# Substitutions in a minibinder against Sm D2

The target was the eukaryotic small nuclear ribonucleoprotein Sm D2.

Target sequence: MSLLNKPKSEMTPEELQKREEEEFNTGPLSVLTQSVKNNTQVLINCRNNKKLLGRVKAFDRHCNMVLENVKEMWTEVPKSGKGRKKSKPVNKDRYISKMFLRGDSVIVVLRNPLIAGK

Starting binder sequence: GEEEEEEEIAYLREQLREMVKYLRENPDRAYGAAGALRYFLKSDNPEIRRLAREFIKQVREIIEANQ

This is the structural model for those sequences.
């Protein structure tokens, strides 16, 4: 039986520790755990309209995380002073070798679909 | 090169400053952040190790002040 289905008030200290391990391995943060273990990429949608493709090196339960080898991607709509709104979106990216990402910036973390399932 | 490395360090420092600002406003979120930053203590770059020590200290101060 999974410790995630058992009330914490019924757990010994050892069961509480194992529940935390189970949560990170099987819960919603498991994608981050697998990225750390396997040095694989994740795709992160951020609240500032940026997407990050990178490798998770460390994280916590609030999704504060350390990333490496990050491709930061976003779309810009140029503003023209000419009055017409004919601006086409432009895709931008940049490389970030090392970064810290605040958990409040994270909307969703996805396994990189080009590598997943192999 | 050395110029790209300095830019990487400056960017990381900026992100860590923003992190501390966020954690000061949300100290209940600080408990795991110092642990995540310990990754940078293993860097081959001594400047990144210095940054990590500086910001880990600040995060721990936030945790202690919020006890």
């Amino acid at each position: 039986m999974s410790l995630l289905n058992k009330p914490k008030s019924e757990m010994t200290p050892e069961e509480l520790q194992k529940r935390e391990e189970e949560e990170f391995n099987t819960g919603p943060l498991s994608v981050l755990t697998q990225s750390v273990k396997n040095n694989t990429q994740v795709l992160i949608n951020c609240r500032n309209n940026k997407k990050l493709l990178g490798r998770v090196k460390a994280f916590d339960r609030h999704c504060n995380m350390v990333l490496e080898n990050v491709k930061e991607m976003w779309t810009e709509v140029p503003k023209s002073g000419k009055g017409r709104k004919k601006s086409k979106p432009v895709n931008k990216d940049r490389y970030i070798s090392k970064m810290f990402l605040r958990g409040d910036s994270v909307i969703v973390v996805l396994r990189n679909p080009l590598i997943a399932g192999k | 090169g050395e110029e790209e490395e300095e830019e990487e360090i400056a960017y990381l420092r900026e992100q860590l400053r923003e992190m501390v600002k966020y954690l000061r406003e949300n100290p209940d979120r600080a408990y795991g952040a110092a642990g995540a930053l310990r990754y940078f203590l293993k860097s081959d770059n001594p400047e990144i190790r210095r940054l990590a020590r500086e910001f880990i200290k600040q995060v721990r101060e936030i945790i202690e002040a919020n006890q």

All structures and outcomes were computed rather than measured, with effects on binding inferred from models of the complex.

## Trial 1: R29E, Y39N and F40P

For binding, R29E, Y39N and F40P together were predicted to be highly detrimental. In the parent's second helix, Arg29 had contacted target His62, Tyr39 had hydrogen-bonded to target Glu68, and Phe40 had rested on target Val66 and Lys98. The variant could not be placed reliably, plausibly because it lost two aromatic rings and gained a helix-breaking proline.

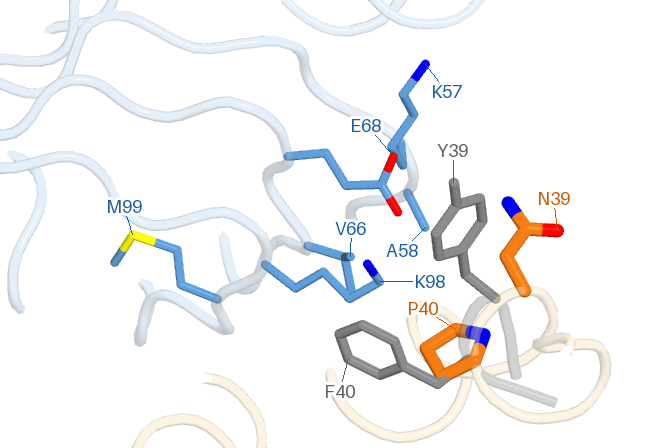
Y39N and F40P overlaid on the parent's pose near target Val66, Glu68 and Lys98, with old side chains gray, new ones orange and target residues blue. Only one of the repeated predictions is pictured each time, with dashes for its possible hydrogen bonds; the text follows the consensus of the predictions, so the two can differ.

## Trial 2: E8A

Predicted affinity after E8A was reduced. Glu8, in the binder's first helix, had hydrogen-bonded to target Ser97, which alanine only grazed, lacking both the reach and a polar group. Binder Tyr11 also lost its packing against target Arg94.

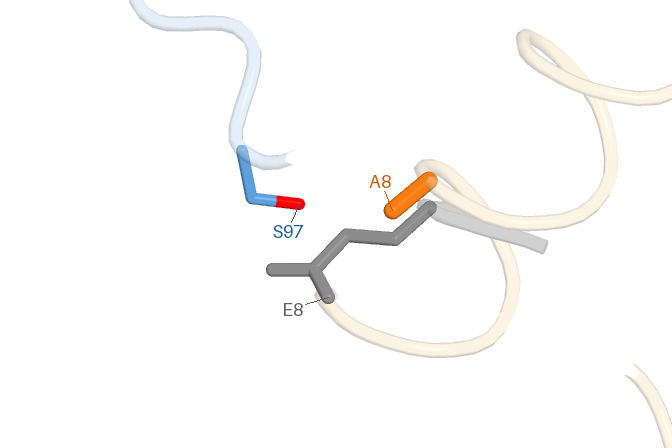
E8A beside target Ser97.

## Trial 3: A36V

Introduced into the parent, A36V produced a gain in modelled binding. Ala36, in the second helix, had touched only target Ala58, whereas valine also reached Phe59, Asp60, Asn64, Met65 and Phe100. Its branched side chain apparently filled space that alanine had left empty. This variant became the parent.

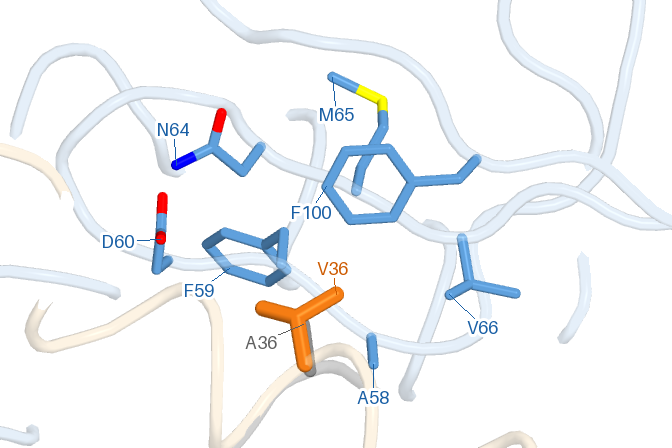
A36V among target Ala58, Phe59, Asp60, Met65 and Phe100.

## Trial 4: Y22I, G32Q and Y39F

Modelling Y22I, G32Q and Y39F suggested much poorer binding. Binder Tyr22 had lain against target Arg102 and Asp104, and binder Gly32 had skimmed target Asp60. Phenylalanine at binder position 39 lacked the hydroxyl for bonding to target Glu68. No dependable complex emerged, and the three effects could not be separated.

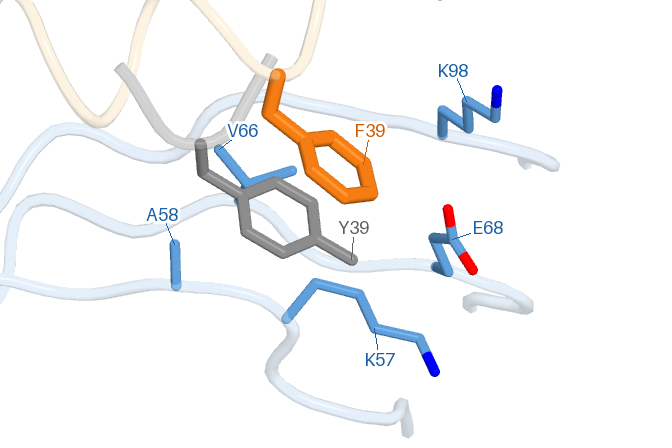
Y39F near target Lys57, Val66 and Glu68.

## Trial 5: Q15L

Once Q15L was introduced, the design became a far weaker binder in the prediction. Gln15, in the first helix, had touched target Met99 and hydrogen-bonded to the backbone of target Phe100. The variant had no convincing binding mode, perhaps because a leucine side chain could not supply that bond.

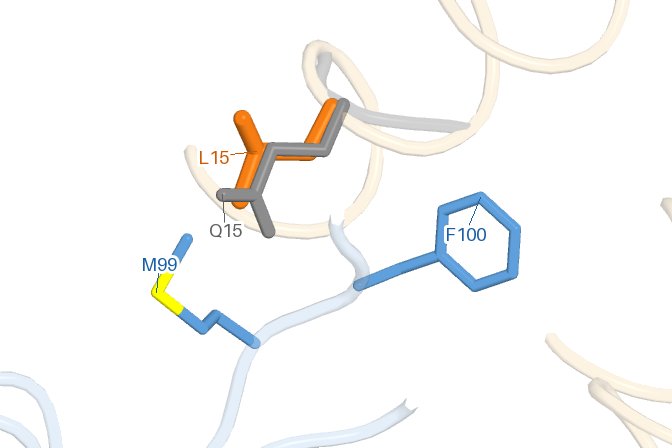
Q15L overlaid on the parent's pose beside target Met99 and Phe100.

## Trial 6: F40Y

F40Y in the binder was expected to leave affinity essentially intact. The ring stayed on target Val66, exchanging contact with target Lys98 for a hydrogen bond to the backbone of target Met99, while binder Tyr11 stopped packing against target Arg94. Gains and losses seemingly cancelled, and the parent was kept.

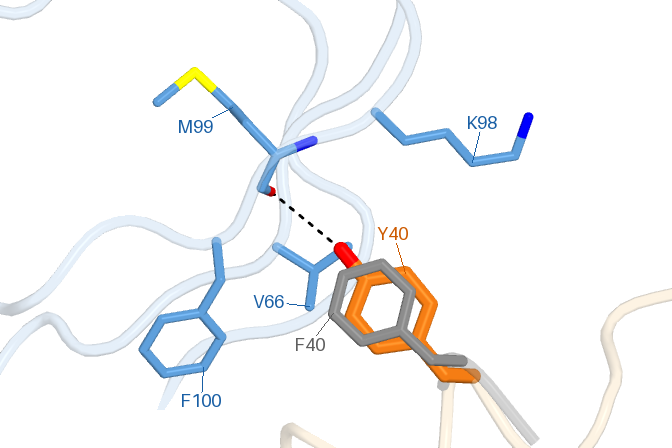
F40Y near target Val66, Lys98 and Met99.

## Trial 7: Y11L and G32D

For binding, Y11L with G32D was computed to be beneficial. Binder Leu11 kept tyrosine's contact with target Ile96 but gave up its hydrogen bond and packing with target Arg94. Nearby, binder Glu8 settled against target Ile96 and Ser97 and bonded to the Ser97 backbone.

In the second helix, where glycine had offered almost nothing, Asp32 lay against target Asp60 and formed a salt bridge with target Arg61. Either site could have supplied the gain, and both substitutions were carried forward.

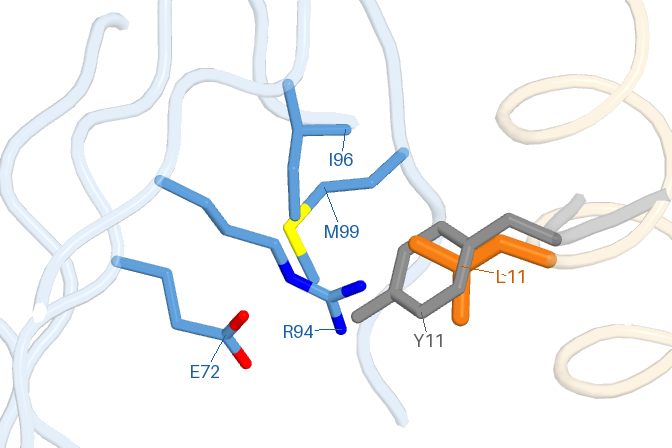
Y11L near target Arg94, Ile96 and Met99.

## Trial 8: L12Q

Predicted affinity after L12Q was sharply reduced. Leu12, in the first helix, had only brushed target Met99 and Phe100, and glutamine added a hydrogen bond to the backbone of target Lys98. However, binder Gln15 and Leu16 both lost their packing against target Phe100. The polar amide probably disturbed this hydrophobic cluster at a cost that new contacts, including those of binder Asp32 with target His62, did not repay.

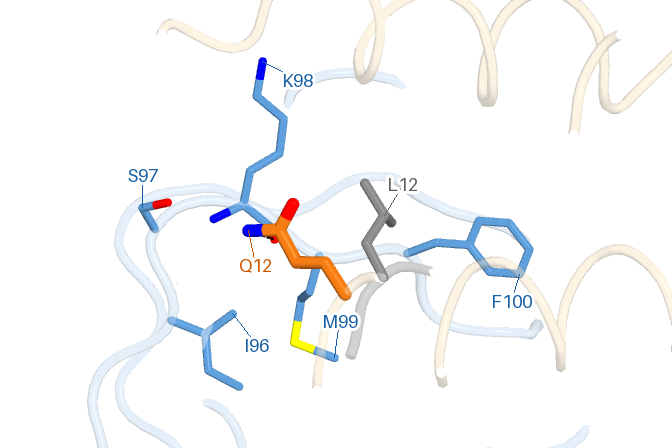
L12Q beside target Lys98, Met99 and Phe100.

## Trial 9: E8D and L16M

Introduced into the parent, E8D and L16M produced no net change in predicted binding. Binder Asp8 lost glutamate's packing but kept the hydrogen bonds to target Ser97, suggesting that these mattered more. Binder Met16 left target Phe100 while binder Leu12 moved onto it, possibly in compensation. Neither substitution was retained.

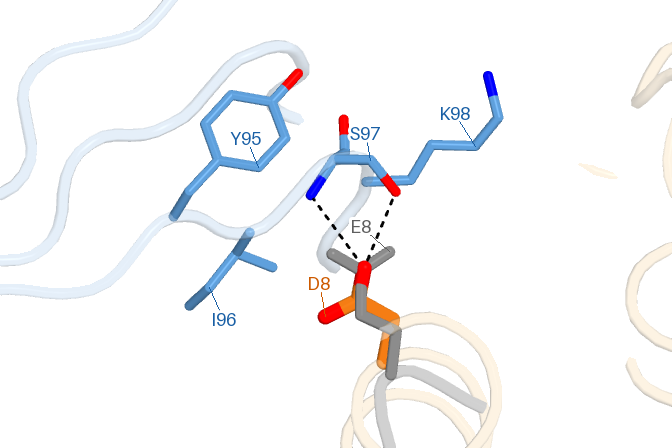
E8D beside target Ile96 and Ser97.

## Trial 10: L11K, R29K and D32E

Modelling L11K, R29K and D32E suggested far poorer binding. Binder Lys11 replaced a hydrophobic contact on target Ile96 with a positive charge near target Arg94. Binder Glu32 kept the salt bridge to target Arg61 and bonded to His62, but brought its charge close to target Asp60. Binder Lys29 still touched His62, so repulsion at the other two sites was the likelier cause.

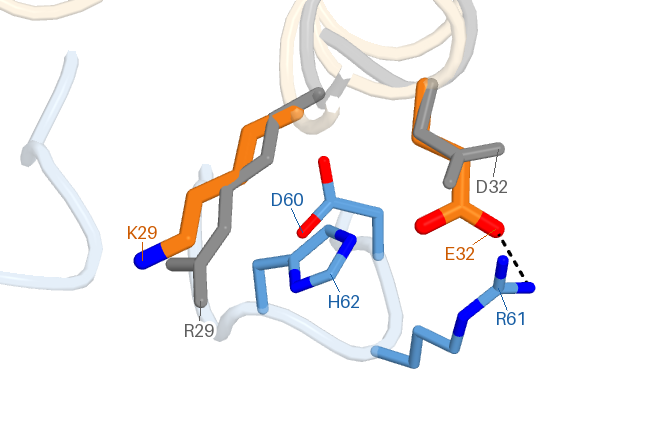
D32E and R29K near target Asp60, Arg61 and His62.

## Trial 11: Q15G and F40E

With Q15G and F40E, the design became a much weaker binder by prediction. Glycine removed the side chain that had bonded to the backbone of target Phe100, and glutamate put a charge where a ring had met target Val66, Lys98 and Phe100. Either could explain why no reliable pose was found.

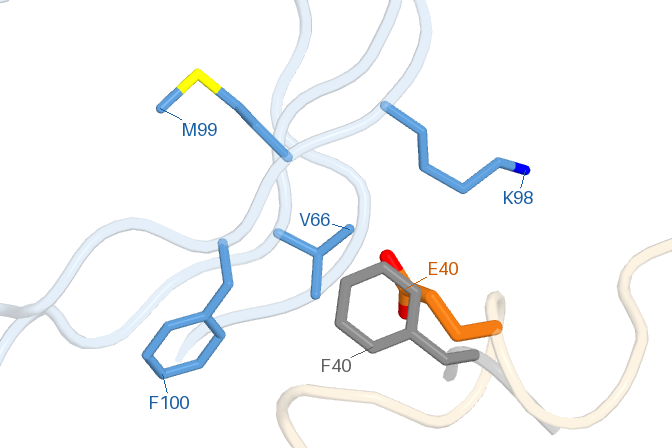
F40E overlaid on the parent's pose near target Val66, Lys98 and Phe100.

## Trial 12: E8H and R29G

E8H and R29G in the binder were expected to lower affinity greatly. They removed the carboxylate that had bonded to target Ser97 and the long side chain that had leaned on target His62. Glycine may also have loosened the second helix, but the variant's placement was too uncertain to interpret.

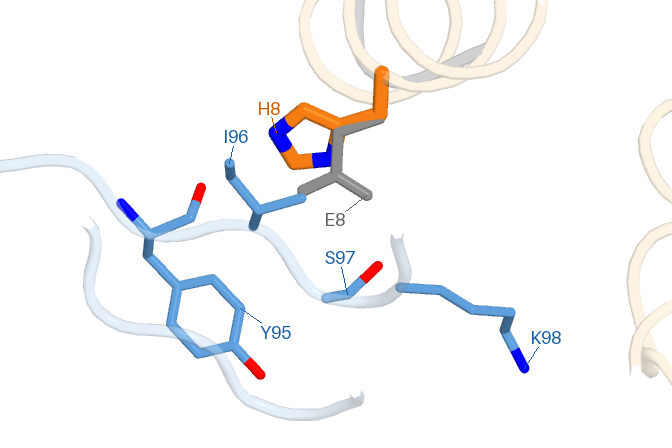
E8H overlaid on the parent's pose beside target Ile96 and Ser97.

## Trial 13: E18D and L37I

For binding, E18D with L37I was predicted to be neutral. At binder position 18, a salt bridge to target Arg102 gave way to a backbone hydrogen bond, while binder Ile37 touched target Phe100 as leucine had. These conservative substitutions appeared tolerated but were not adopted.

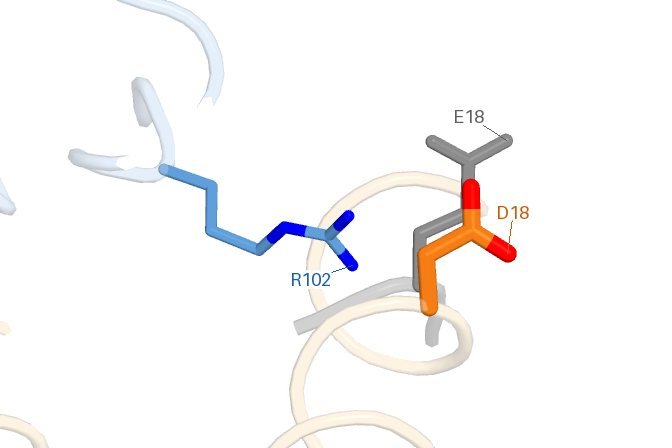
E18D beside target Arg102.

## Trial 14: M19V, D32W and S43W

Computed affinity after M19V, D32W and S43W was greatly reduced. Binder Met19 had spanned target Phe100 and Arg102, Asp32 had paired with target Arg61, and the binder's loop residue Ser43 had grazed target Lys98. No trustworthy complex resulted, possibly because the salt bridge was gone and two bulky indoles crowded the interface.

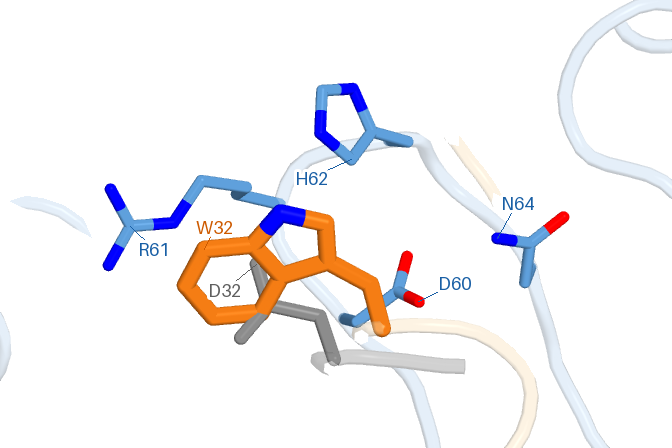
D32W near target Asp60, Arg61 and His62.

## Trial 15: E6A, Y22H and S43D

Introduced into the parent, E6A, Y22H and S43D produced a gain in predicted binding. Binder His22 gave up tyrosine's contact with target Asp104 but stayed on target Arg102 and hydrogen-bonded to it. In the binder's loop, Asp43 turned a glancing contact with target Lys98 into a salt bridge, despite lying near target Glu68. Binder position 6 had no lasting contact before or after.

The new polar interactions may have outweighed binder Phe40's withdrawal from target Lys98 and Phe100, although no substitution was tested alone. All three were carried forward.

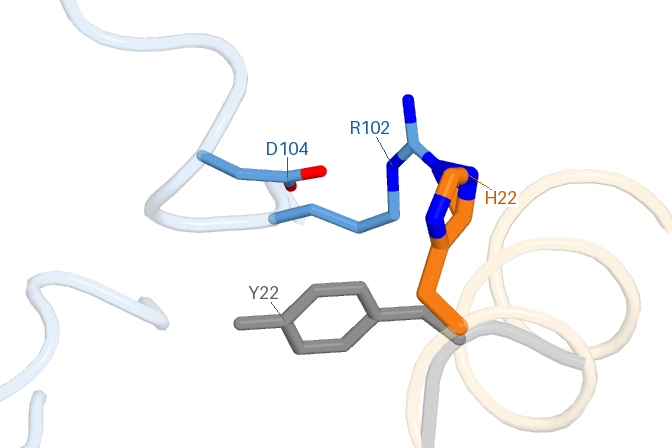
Y22H near target Arg102 and Asp104.

## Trial 16: Q15L

Modelling Q15L in the new parent suggested far poorer binding. Leucine still touched target Met99 but lost both the packing and the backbone hydrogen bond at target Phe100, and binder Glu8 lost part of its hold on target Ser97. As in trial 5, the glutamine amide appeared to be an anchor.

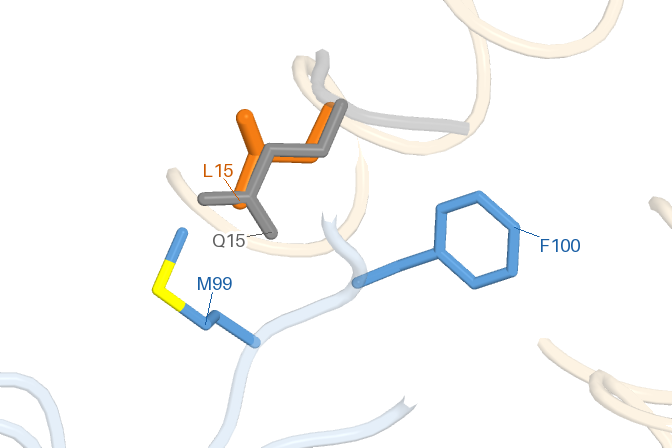
Q15L beside target Met99 and Phe100.

## Trial 17: L11F and V36L

Once L11F and V36L were introduced, the design was predicted to be a weaker binder. Binder Phe11 reached target Met99 as well as Ile96, and binder Leu36 exchanged target Met65 for Asn64. Its neighbours Leu37 and Tyr39 lost target Phe100 and Ala58, respectively. Leucine may have been too large for the space valine filled, though its effect was not isolated.

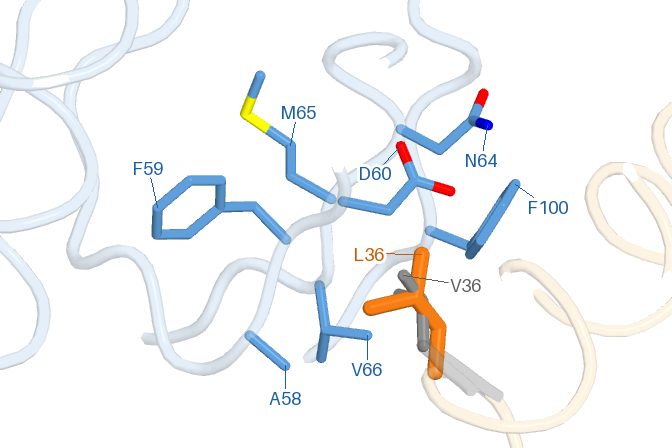
V36L among target Ala58, Asn64, Met65 and Phe100.

## Trial 18: E18D, M19A and F55I

E18D, M19A and F55I in the binder were expected to leave affinity about the same. Binder Ala19 kept target Phe100 but lost Arg102, which binder Asp18 engaged through a possibly compensating salt bridge. Position 55, in the third helix, made no persistent target contact in either form. The parent was kept.

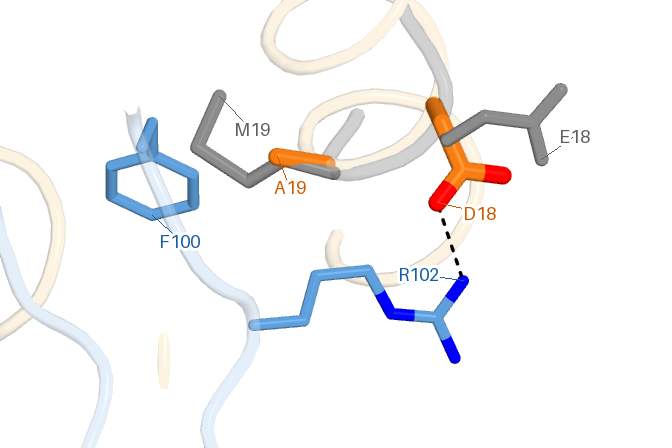
M19A and E18D near target Phe100 and Arg102.

## The final design

The best design came from trial 15 and carried E6A, Y11L, Y22H, G32D, A36V and S43D. Its interface was modelled with confidence, and its predicted binding was far better than that of the starting design.

Final binder sequence: GEEEEAEEIALLREQLREMVKHLRENPDRAYDAAGVLRYFLKDDNPEIRRLAREFIKQVREIIEANQ

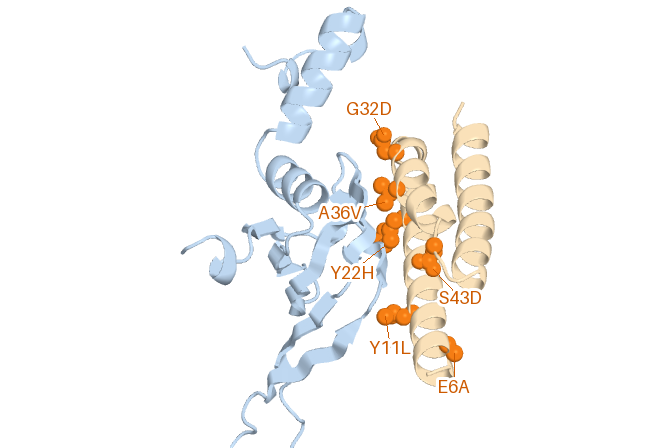
The final complex, with the target pale blue, the binder pale orange and side chains that differ from the start as orange spheres.

## What Sm D2 wanted from a binder

In the binder's first helix, the predictions favored Gln15 bonded to the backbone of target Phe100, and a carboxylate at position 8 bonded to target Ser97. Nonpolar binder residues at 12, 16, 19 and 37 surrounded Phe100 and tolerated some variation. Valine was the best fit tried at binder position 36, while aromatic rings at 39 and 40 covered target Val66.

Other preferences emerged only in combination: binder Leu11 against target Ile96, Asp32 beside target Arg61, His22 on target Arg102, and Asp43 beside target Lys98.

The predictions disfavored leucine at binder position 15, glutamine at 12 and alanine at 8. Combined substitutions also argued, less directly, against a positive charge at 11, side chains larger than aspartate at 32 or valine at 36, and loss of the ring at 40.